A lone tryptophan sits on a strand of the target site, a surface it shares with helices and with loops rich in leucine and methionine. The target is a bacterial aspartyl protease, or possibly one domain of it, and the binder is a 72-residue miniprotein.

Target sequence: MGLVYADLEVRRESGPSCNVRFLVDSGATLSVLPWQVWHTLGLKPLRSMVFTLADGTTMRRRVSGCWFRFRGIEAPSPVILGQRRDTALLGTLTLEALGLVLNPFERTLRPMRMILALAGLRERVEPRPSRRLGRRGTCPGRMLTCDA

Starting binder: EKIEEYKLRSLIFTLIEKNGEEYFEIEYLGEGRLKREMYSSKDALKYFKRHVKVMSEVFGPENVKYVIIKVE

Computed backbone of the complex, before any changes:
Amino acid sequence: MGLVYADLEVRRESGPSCNVRFLVDSGATLSVLPWQVWHTLGLKPLRSMVFTLADGTTMRRRVSGCWFRFRGIEAPSPVILGQRRDTALLGTLTLEALGLVLNPFERTLRPMRMILALAGLRERVEPRPSRRLGRRGTCPGRMLTCDA
Amino acid sequence: EKIEEYKLRSLIFTLIEKNGEEYFEIEYLGEGRLKREMYSSKDALKYFKRHVKVMSEVFGPENVKYVIIKVE
Repeated sequence: MGLVYADLEVRRESGPSCNVRFLVDSGATLSVLPWQVWHTLGLKPLRSMVFTLADGTTMRRRVSGCWFRFRGIEAPSPVILGQRRDTALLGTLTLEALGLVLNPFERTLRPMRMILALAGLRERVEPRPSRRLGRRGTCPGRMLTCDA
Repeated sequence: EKIEEYKLRSLIFTLIEKNGEEYFEIEYLGEGRLKREMYSSKDALKYFKRHVKVMSEVFGPENVKYVIIKVE
């Protein structure tokens, strides 16, 4: 089985970006940033999480979040703050956030489908841009909140 | 453990259902800037649920909100 790599930009919400070559790992939920990448970005840990390995042992890793960009598509995603010897891994949660699927025959990442965002559909304090008519917060219908 | 304050406090995940299609939106509120990404997928509901769950575990449930909007 050949390895699949993808080049993405990663960054904090503000600040410089890093170009990183990730190994696409469809068996991993969270992406992993190598130590020098997240150090250069200045990422701060948000929490520690415990992961169970295949042999039943556990390990603890700090996690954070950052922005990923691939061919004009951006999304935030959580990341494991990798140790010095960890490689860059692109996990399924980040792929899903970017709307990407692995094509196993071509060994490439392909976009699912891109739709223009529908802004301002929730009842929030701030007004939302209206369409060409200039109206605020207009949406074609809504449920204010729901359970997950 | 307490996680150091993340300067940005809110992620909002929105699932929109319109005309038989589902759209998944991520909204990230930070440093006075609003970021949004949305896409349509037959798996949008699945991704929405996974992201809400995992992001709540990572960022804390108080920093993650969700909305479901049905357009009728």

All structures and outcomes here are computed, so treat them as plausible predictions that no experiment has checked. Each variant is made from the best design so far, called the parent, and compared with it.

In which direction does E57Q push predicted binding?

Result: Nowhere much, and the starting design remains the parent. The substitution removes a negative charge from the binder's second helix, but neither version settles into a reliable position on the target, leaving no contacts to compare.

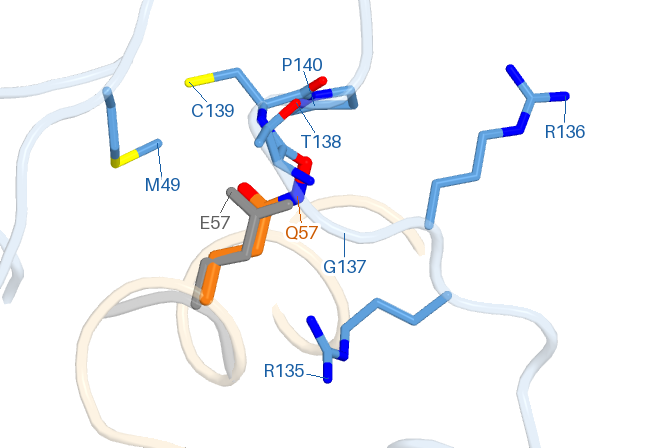
E57Q, with the old binder overlaid on the new pose, shows the old side chain in gray, the new one in orange and target residues, including Met49 and Arg135, in blue. Here and below, any dashes link polar atoms that lie close in one sampled model; only those that persist from model to model count as bonds in the text.

With E37N, does the binder become less sticky toward the target?

Result: No, it is predicted to become far stickier, and this variant becomes the parent. The binder now has a defined pose, in which Asn37, on its third strand, hydrogen bonds to the backbone of target Glu74. An amide can donate a hydrogen bond where a carboxylate cannot, and it probably also avoids repulsion from that acidic neighbor.

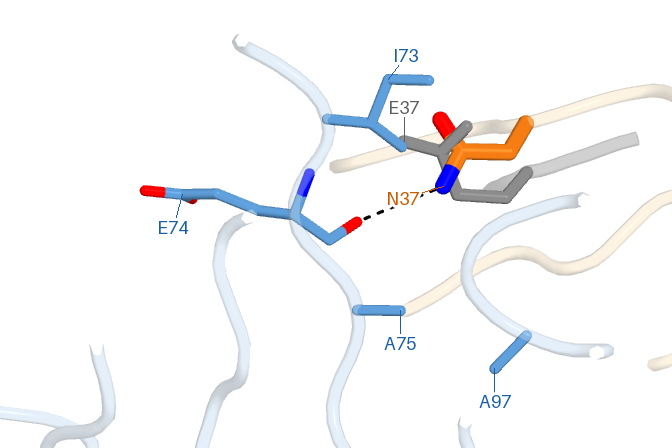
E37N beside target Ile73, Glu74, Ala75 and Ala97.

True or false: the variant with I12W and K49I binds less tightly than the parent?

Result: True, predicted binding is weaker, and the pair is dropped. On the binder's first strand, Ile12 rests against target Arg122 and Pro127; tryptophan keeps the proline but trades Arg122 for Arg124. Binder position 49, on the second helix, only grazes the target either way. Binder Val64 also loses its hydrogen bonding to target Ser130, so the bulky ring may disturb the local fit, though either substitution could be responsible.

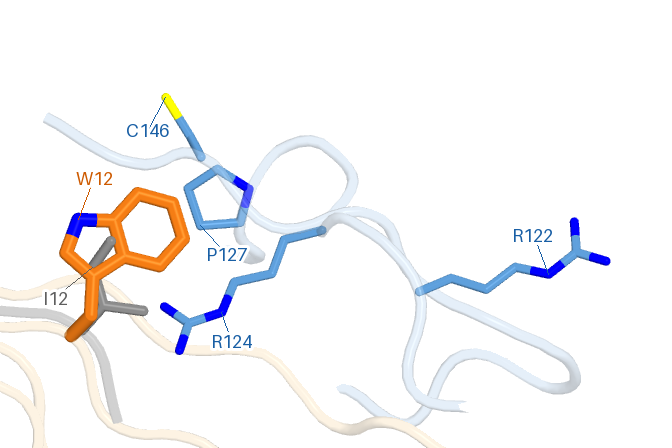
I12W with target Arg122, Arg124 and Pro127.

Does Y47P favor or disfavor binding?

Result: It disfavors binding in the model, so the parent stays. Tyr47, in the binder's second helix, lies against target Glu96 and Met112, whereas proline hardly reaches Glu96. The backbone pairing of binder Met38 with target Ile115 disappears too. Proline removes a broad ring and tends to distort helices, and both effects may contribute.

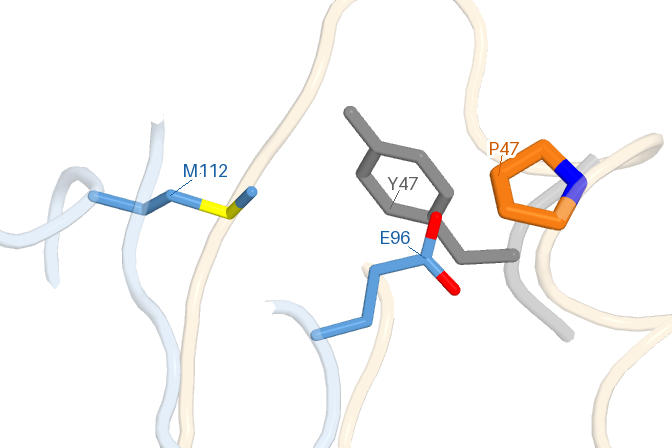
Y47P with target Glu96 and Met112.

How would I12V and K65Q together change the binder's engagement with the target?

Result: They weaken predicted engagement and are discarded. The shorter binder Val12 loses target Arg122 and only brushes Pro127. On the binder's fourth strand, Lys65 packs against target Pro127 and Arg128, while glutamine merely skims Ser130. Both substitutions thin the packing around the same proline, a plausible shared cause.

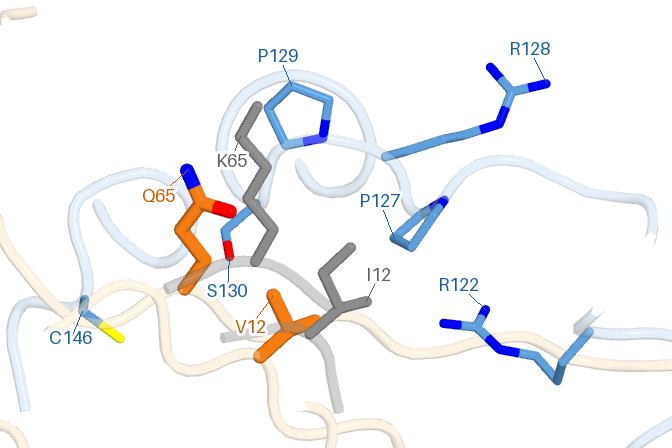
K65Q and I12V with target Arg122, Pro127, Arg128 and Ser130.

What is the verdict on K7N with F59S?

Result: Highly detrimental to predicted binding, and neither is kept. The binder no longer docks reliably. Its loop residue Lys7 has only a glancing contact with target Glu13 in the parent, but Phe59, on the second helix, nestles against target Leu46, Gly65 and Pro78. Losing that hydrophobic ring is the likelier cause, although it is not tested alone.

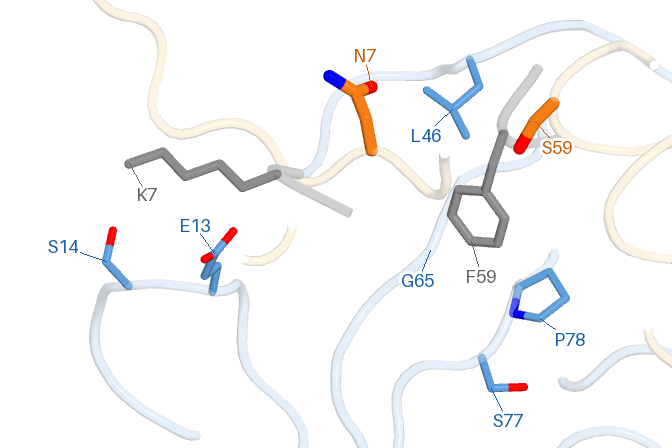
F59S and K7N with target Glu13, Leu46, Gly65 and Pro78.

In which direction do E21H and E72K push predicted binding?

Result: Downward, so the parent stands. Glu21, on the binder's second strand, forms a salt bridge with target Arg113 that histidine does not replace. At the binder's C-terminus, Lys72 loses the glutamate's faint touch on target Leu144. The broken bridge may explain the decline, as may adding positive charge opposite an arginine-rich target.

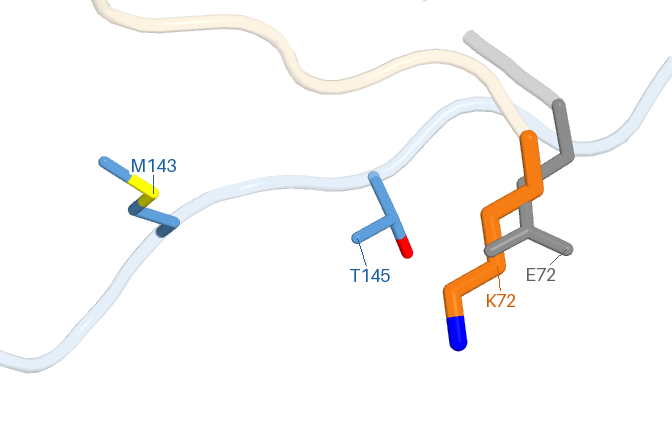
E72K with target Met143 and Thr145.

With K70L, does the binder become less sticky?

Result: Yes, it is predicted to be far less sticky, and lysine stays. Lys70, on the binder's fourth strand, leans on target Met143, while leucine finds no lasting partner. The pose shifts, and binder Leu8 and Ile12 lose packing contacts. Lysine's long hydrocarbon stem may reach a surface that branched leucine cannot, though that contact alone hardly explains so large a loss.

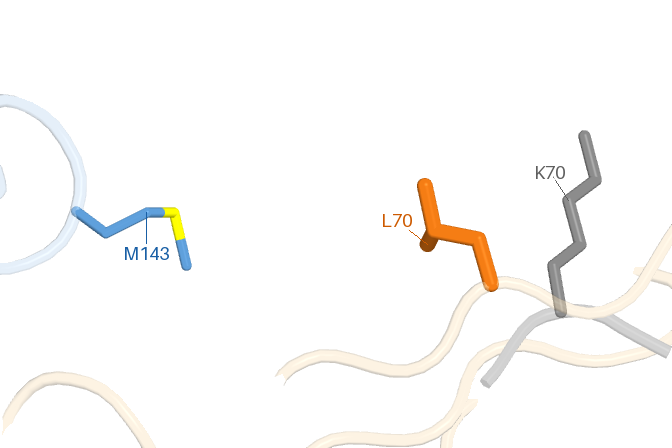
K70L with target Met143.

True or false: the Y39S variant binds less tightly than the parent?

Result: True, predicted binding is much weaker, and the variant is dropped. Tyr39, on the binder's third strand, hydrogen bonds to the backbone of target Ala97 and packs against Leu98, Gly99, Met112 and Met114. With serine, no dependable pose remains. Serine retains a hydroxyl, so the ring's bulk and reach appear to be what this patch needs.

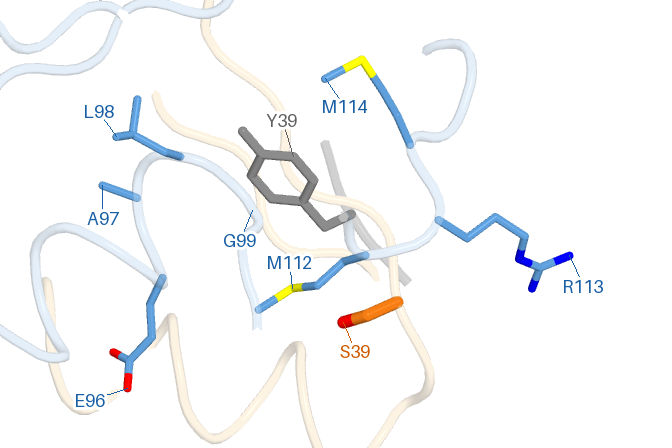
Y39S, overlaid on the earlier design's pose, with target Ala97, Leu98, Met112 and Met114.

Does E57Q favor or disfavor binding in the current parent?

Result: It favors predicted binding and joins E37N in the new parent. Binder residue 57 hydrogen bonds through its backbone to target Arg47 with either side chain, so its own contacts do not explain the gain. Elsewhere, binder Tyr28 picks up target Glu13, while binder Leu8 lets go of target Trp67 and Pro76. This substitution is neutral in the starting design, suggesting that it can help only once the binder has a settled pose.

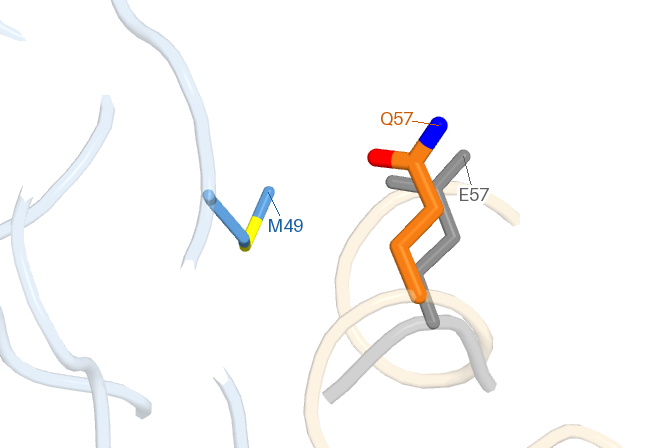
E57Q with target Met49.

How would Y28W and V71L change engagement with the target?

Result: They strengthen predicted engagement, and both are carried forward. On the binder's second strand, Trp28 gives up tyrosine's contacts with target Glu13, keeps Trp67 and Pro76, and adds Glu74 and Ala75. On the fourth strand, binder Leu71 keeps target Leu121 and adds Gly120. Binder Leu8 also regains its packing. Both larger side chains seem to cover more surface, but their contributions cannot be separated.

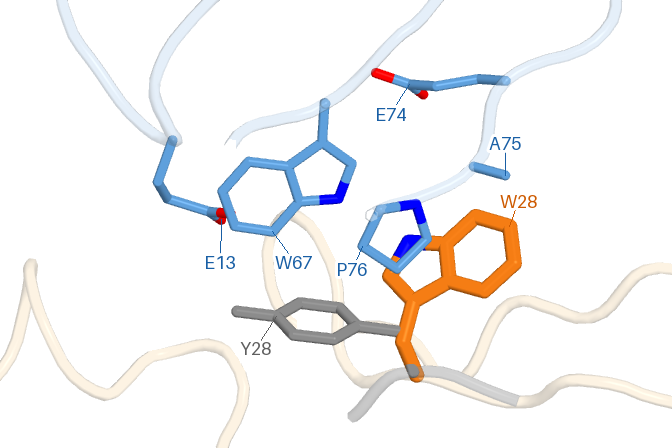
Y28W with target Glu13, Trp67, Glu74, Ala75 and Pro76.

What is the verdict on R9K?

Result: Neutral for predicted binding, so the parent is unchanged. This binder loop position makes no persistent target contact with either residue, and its positive charge is preserved.

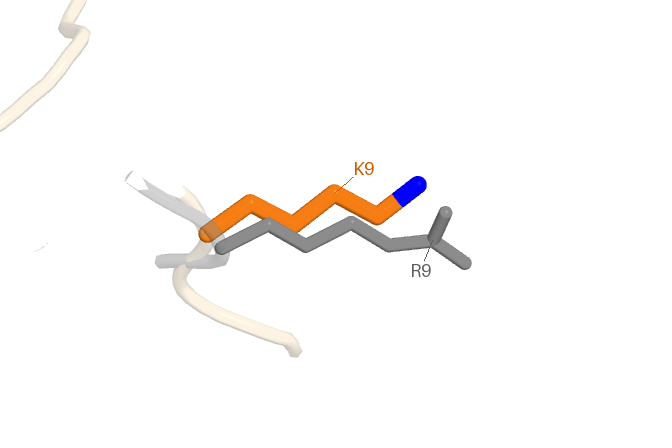
R9K, with no target residue near enough to draw.

In which direction does V64L push predicted binding?

Result: Downward, and valine stays. Val64, on the binder's fourth strand, both packs against target Ser130 and hydrogen bonds to it through the backbone. Leucine loses all of this. Valine is compact and suits strands, so it may hold the main chain where those bonds can form.

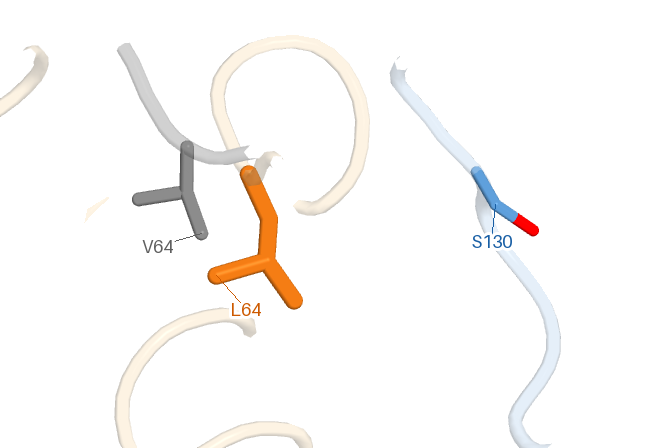
V64L with target Ser130.

With E5K and L8M, does the binder become less sticky?

Result: No, it is predicted to be about equally sticky, and the parent is retained. Lys5, in the binder's first helix, gains a fleeting contact with target Glu13. In the following loop, Met8 keeps leucine's contacts with target Trp67 and Pro76 and adds Gly65 and Cys66. Touching more residues evidently need not improve a design.

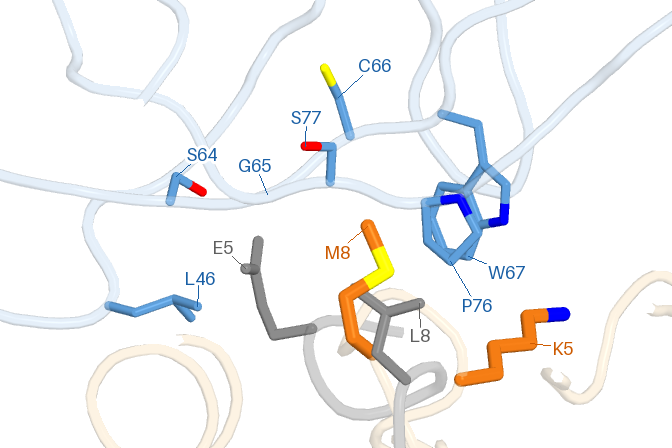
L8M and E5K with target Gly65, Cys66, Trp67 and Pro76.

True or false: the variant with G30S and M38L binds less tightly than the parent?

Result: False; predicted binding is roughly equal, and neither is adopted. Ser30, on the binder's second strand, only grazes the target, as glycine does. On the third strand, binder Leu38 loses target Leu118 but preserves packing and backbone pairing with Ile115, which may be the more important job.

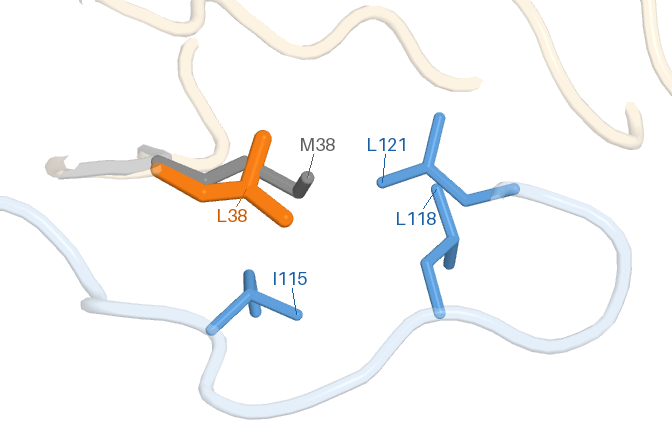
M38L with target Ile115, Leu118 and Leu121.

Does L15H favor or disfavor binding?

Result: Neither, according to the prediction, so the parent stands. Leu15, on the binder's first strand, scarcely reaches target Met143, and histidine makes no stable contact. There is probably little here to lose.

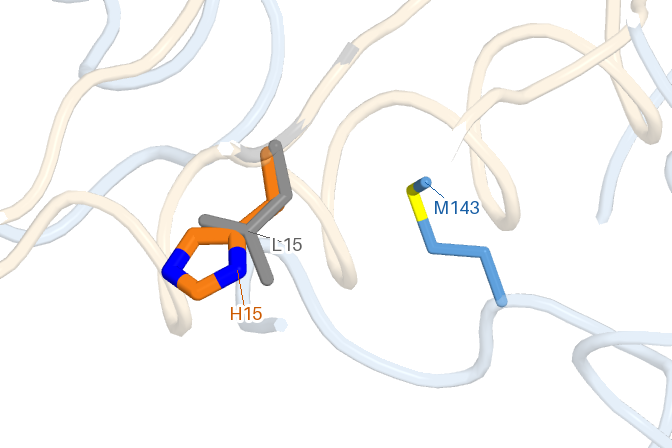
L15H with target Met143.

How would G30S with V67E change engagement?

Result: Predicted engagement is essentially unchanged, and the pair is left behind. Binder Ser30 again skims the surface. On the binder's fourth strand, Val67 packs against target Val125 and Pro127, whereas glutamate just brushes Gly134 in a shifted pose. The contacts do not explain why losing this packing costs so little.

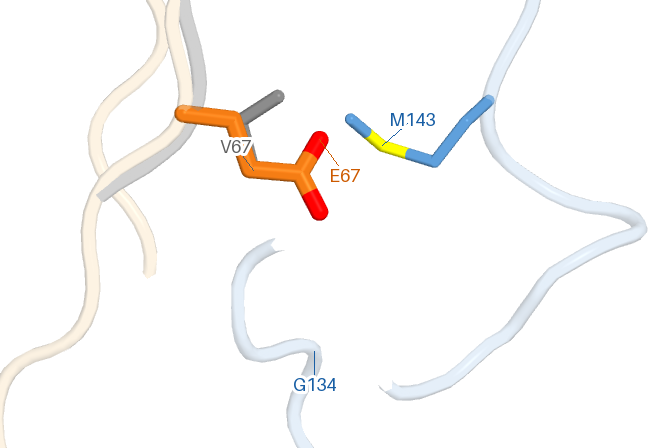
V67E, with the old binder overlaid on the new pose, beside target Gly134 and Met143.

What is the verdict on Y39L with F59W?

Result: Highly detrimental to predicted binding, and both are rejected. Binder Leu39 loses tyrosine's hydrogen bonding to the target backbone at Ala97, Leu98 and Gly99, and touches the patch only lightly. Binder Trp59 leaves target Leu46 and Pro78 for Trp67, Pro76 and Ser77. The Y39S outcome makes the missing tyrosine a strong suspect, but the larger ring at 59 may contribute.

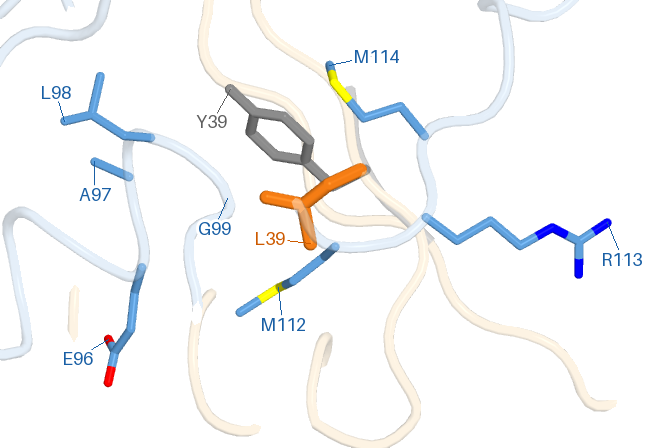
Y39L with target Ala97, Leu98, Gly99, Met112 and Met114.

In which direction does L11F push predicted binding?

Result: It stays about level, and the parent is kept. On the binder's first strand, phenylalanine turns a light touch on target Pro76 into real packing. Meanwhile, binder Glu21 gains a salt bridge to target Arg113 and binder Lys35 loses its bridge to target Glu74, so the changes may cancel.

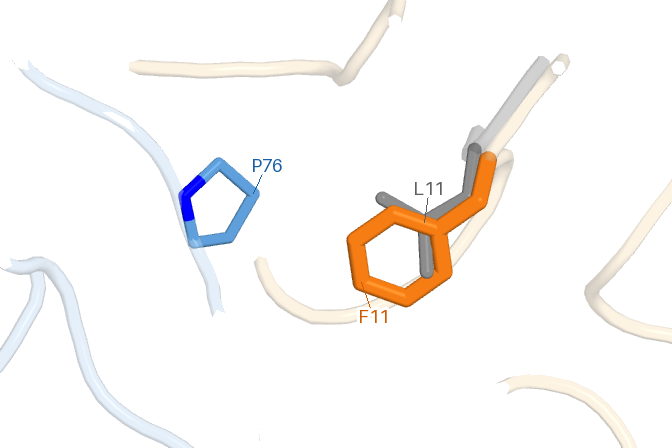
L11F with target Pro76.

The best design overall carries E37N, E57Q, Y28W and V71L. It has a confidently modelled interface and is predicted to bind far better than the start.

Final binder: EKIEEYKLRSLIFTLIEKNGEEYFEIEWLGEGRLKRNMYSSKDALKYFKRHVKVMSQVFGPENVKYVIIKLE

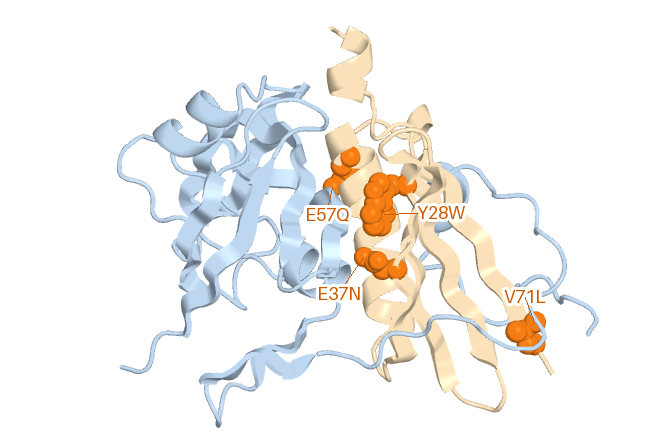
The final complex, with the target in pale blue, the binder in pale orange and the side chains that differ from the start as orange spheres.

So what does this target want? On the binder's third strand, the predictions favor asparagine over glutamate at 37, facing the backbone of target Glu74, and tyrosine at 39, whose ring and hydroxyl suit the patch around target Ala97 and Met114. On the second helix, they favor neutral Gln57 and aromatic Tyr47, and probably Phe59 against target Leu46 and Pro78. On the fourth strand, they prefer compact Val64 and long Lys70 to leucine.

Paired substitutions give less specific support for the larger hydrophobic side chains of binder Trp28, against target Trp67, and binder Leu71, against target Leu121. The same caution applies to keeping binder Ile12 and Lys65 near target Pro127, and an acid at binder position 21.

The predictions argue against shrinking the aromatic anchors, placing proline at binder position 47, or disturbing the backbone pairing with target Ile115 and Ser130. They show little gain from the substitutions tried at binder positions 9, 15 and 30, which hardly reach the target.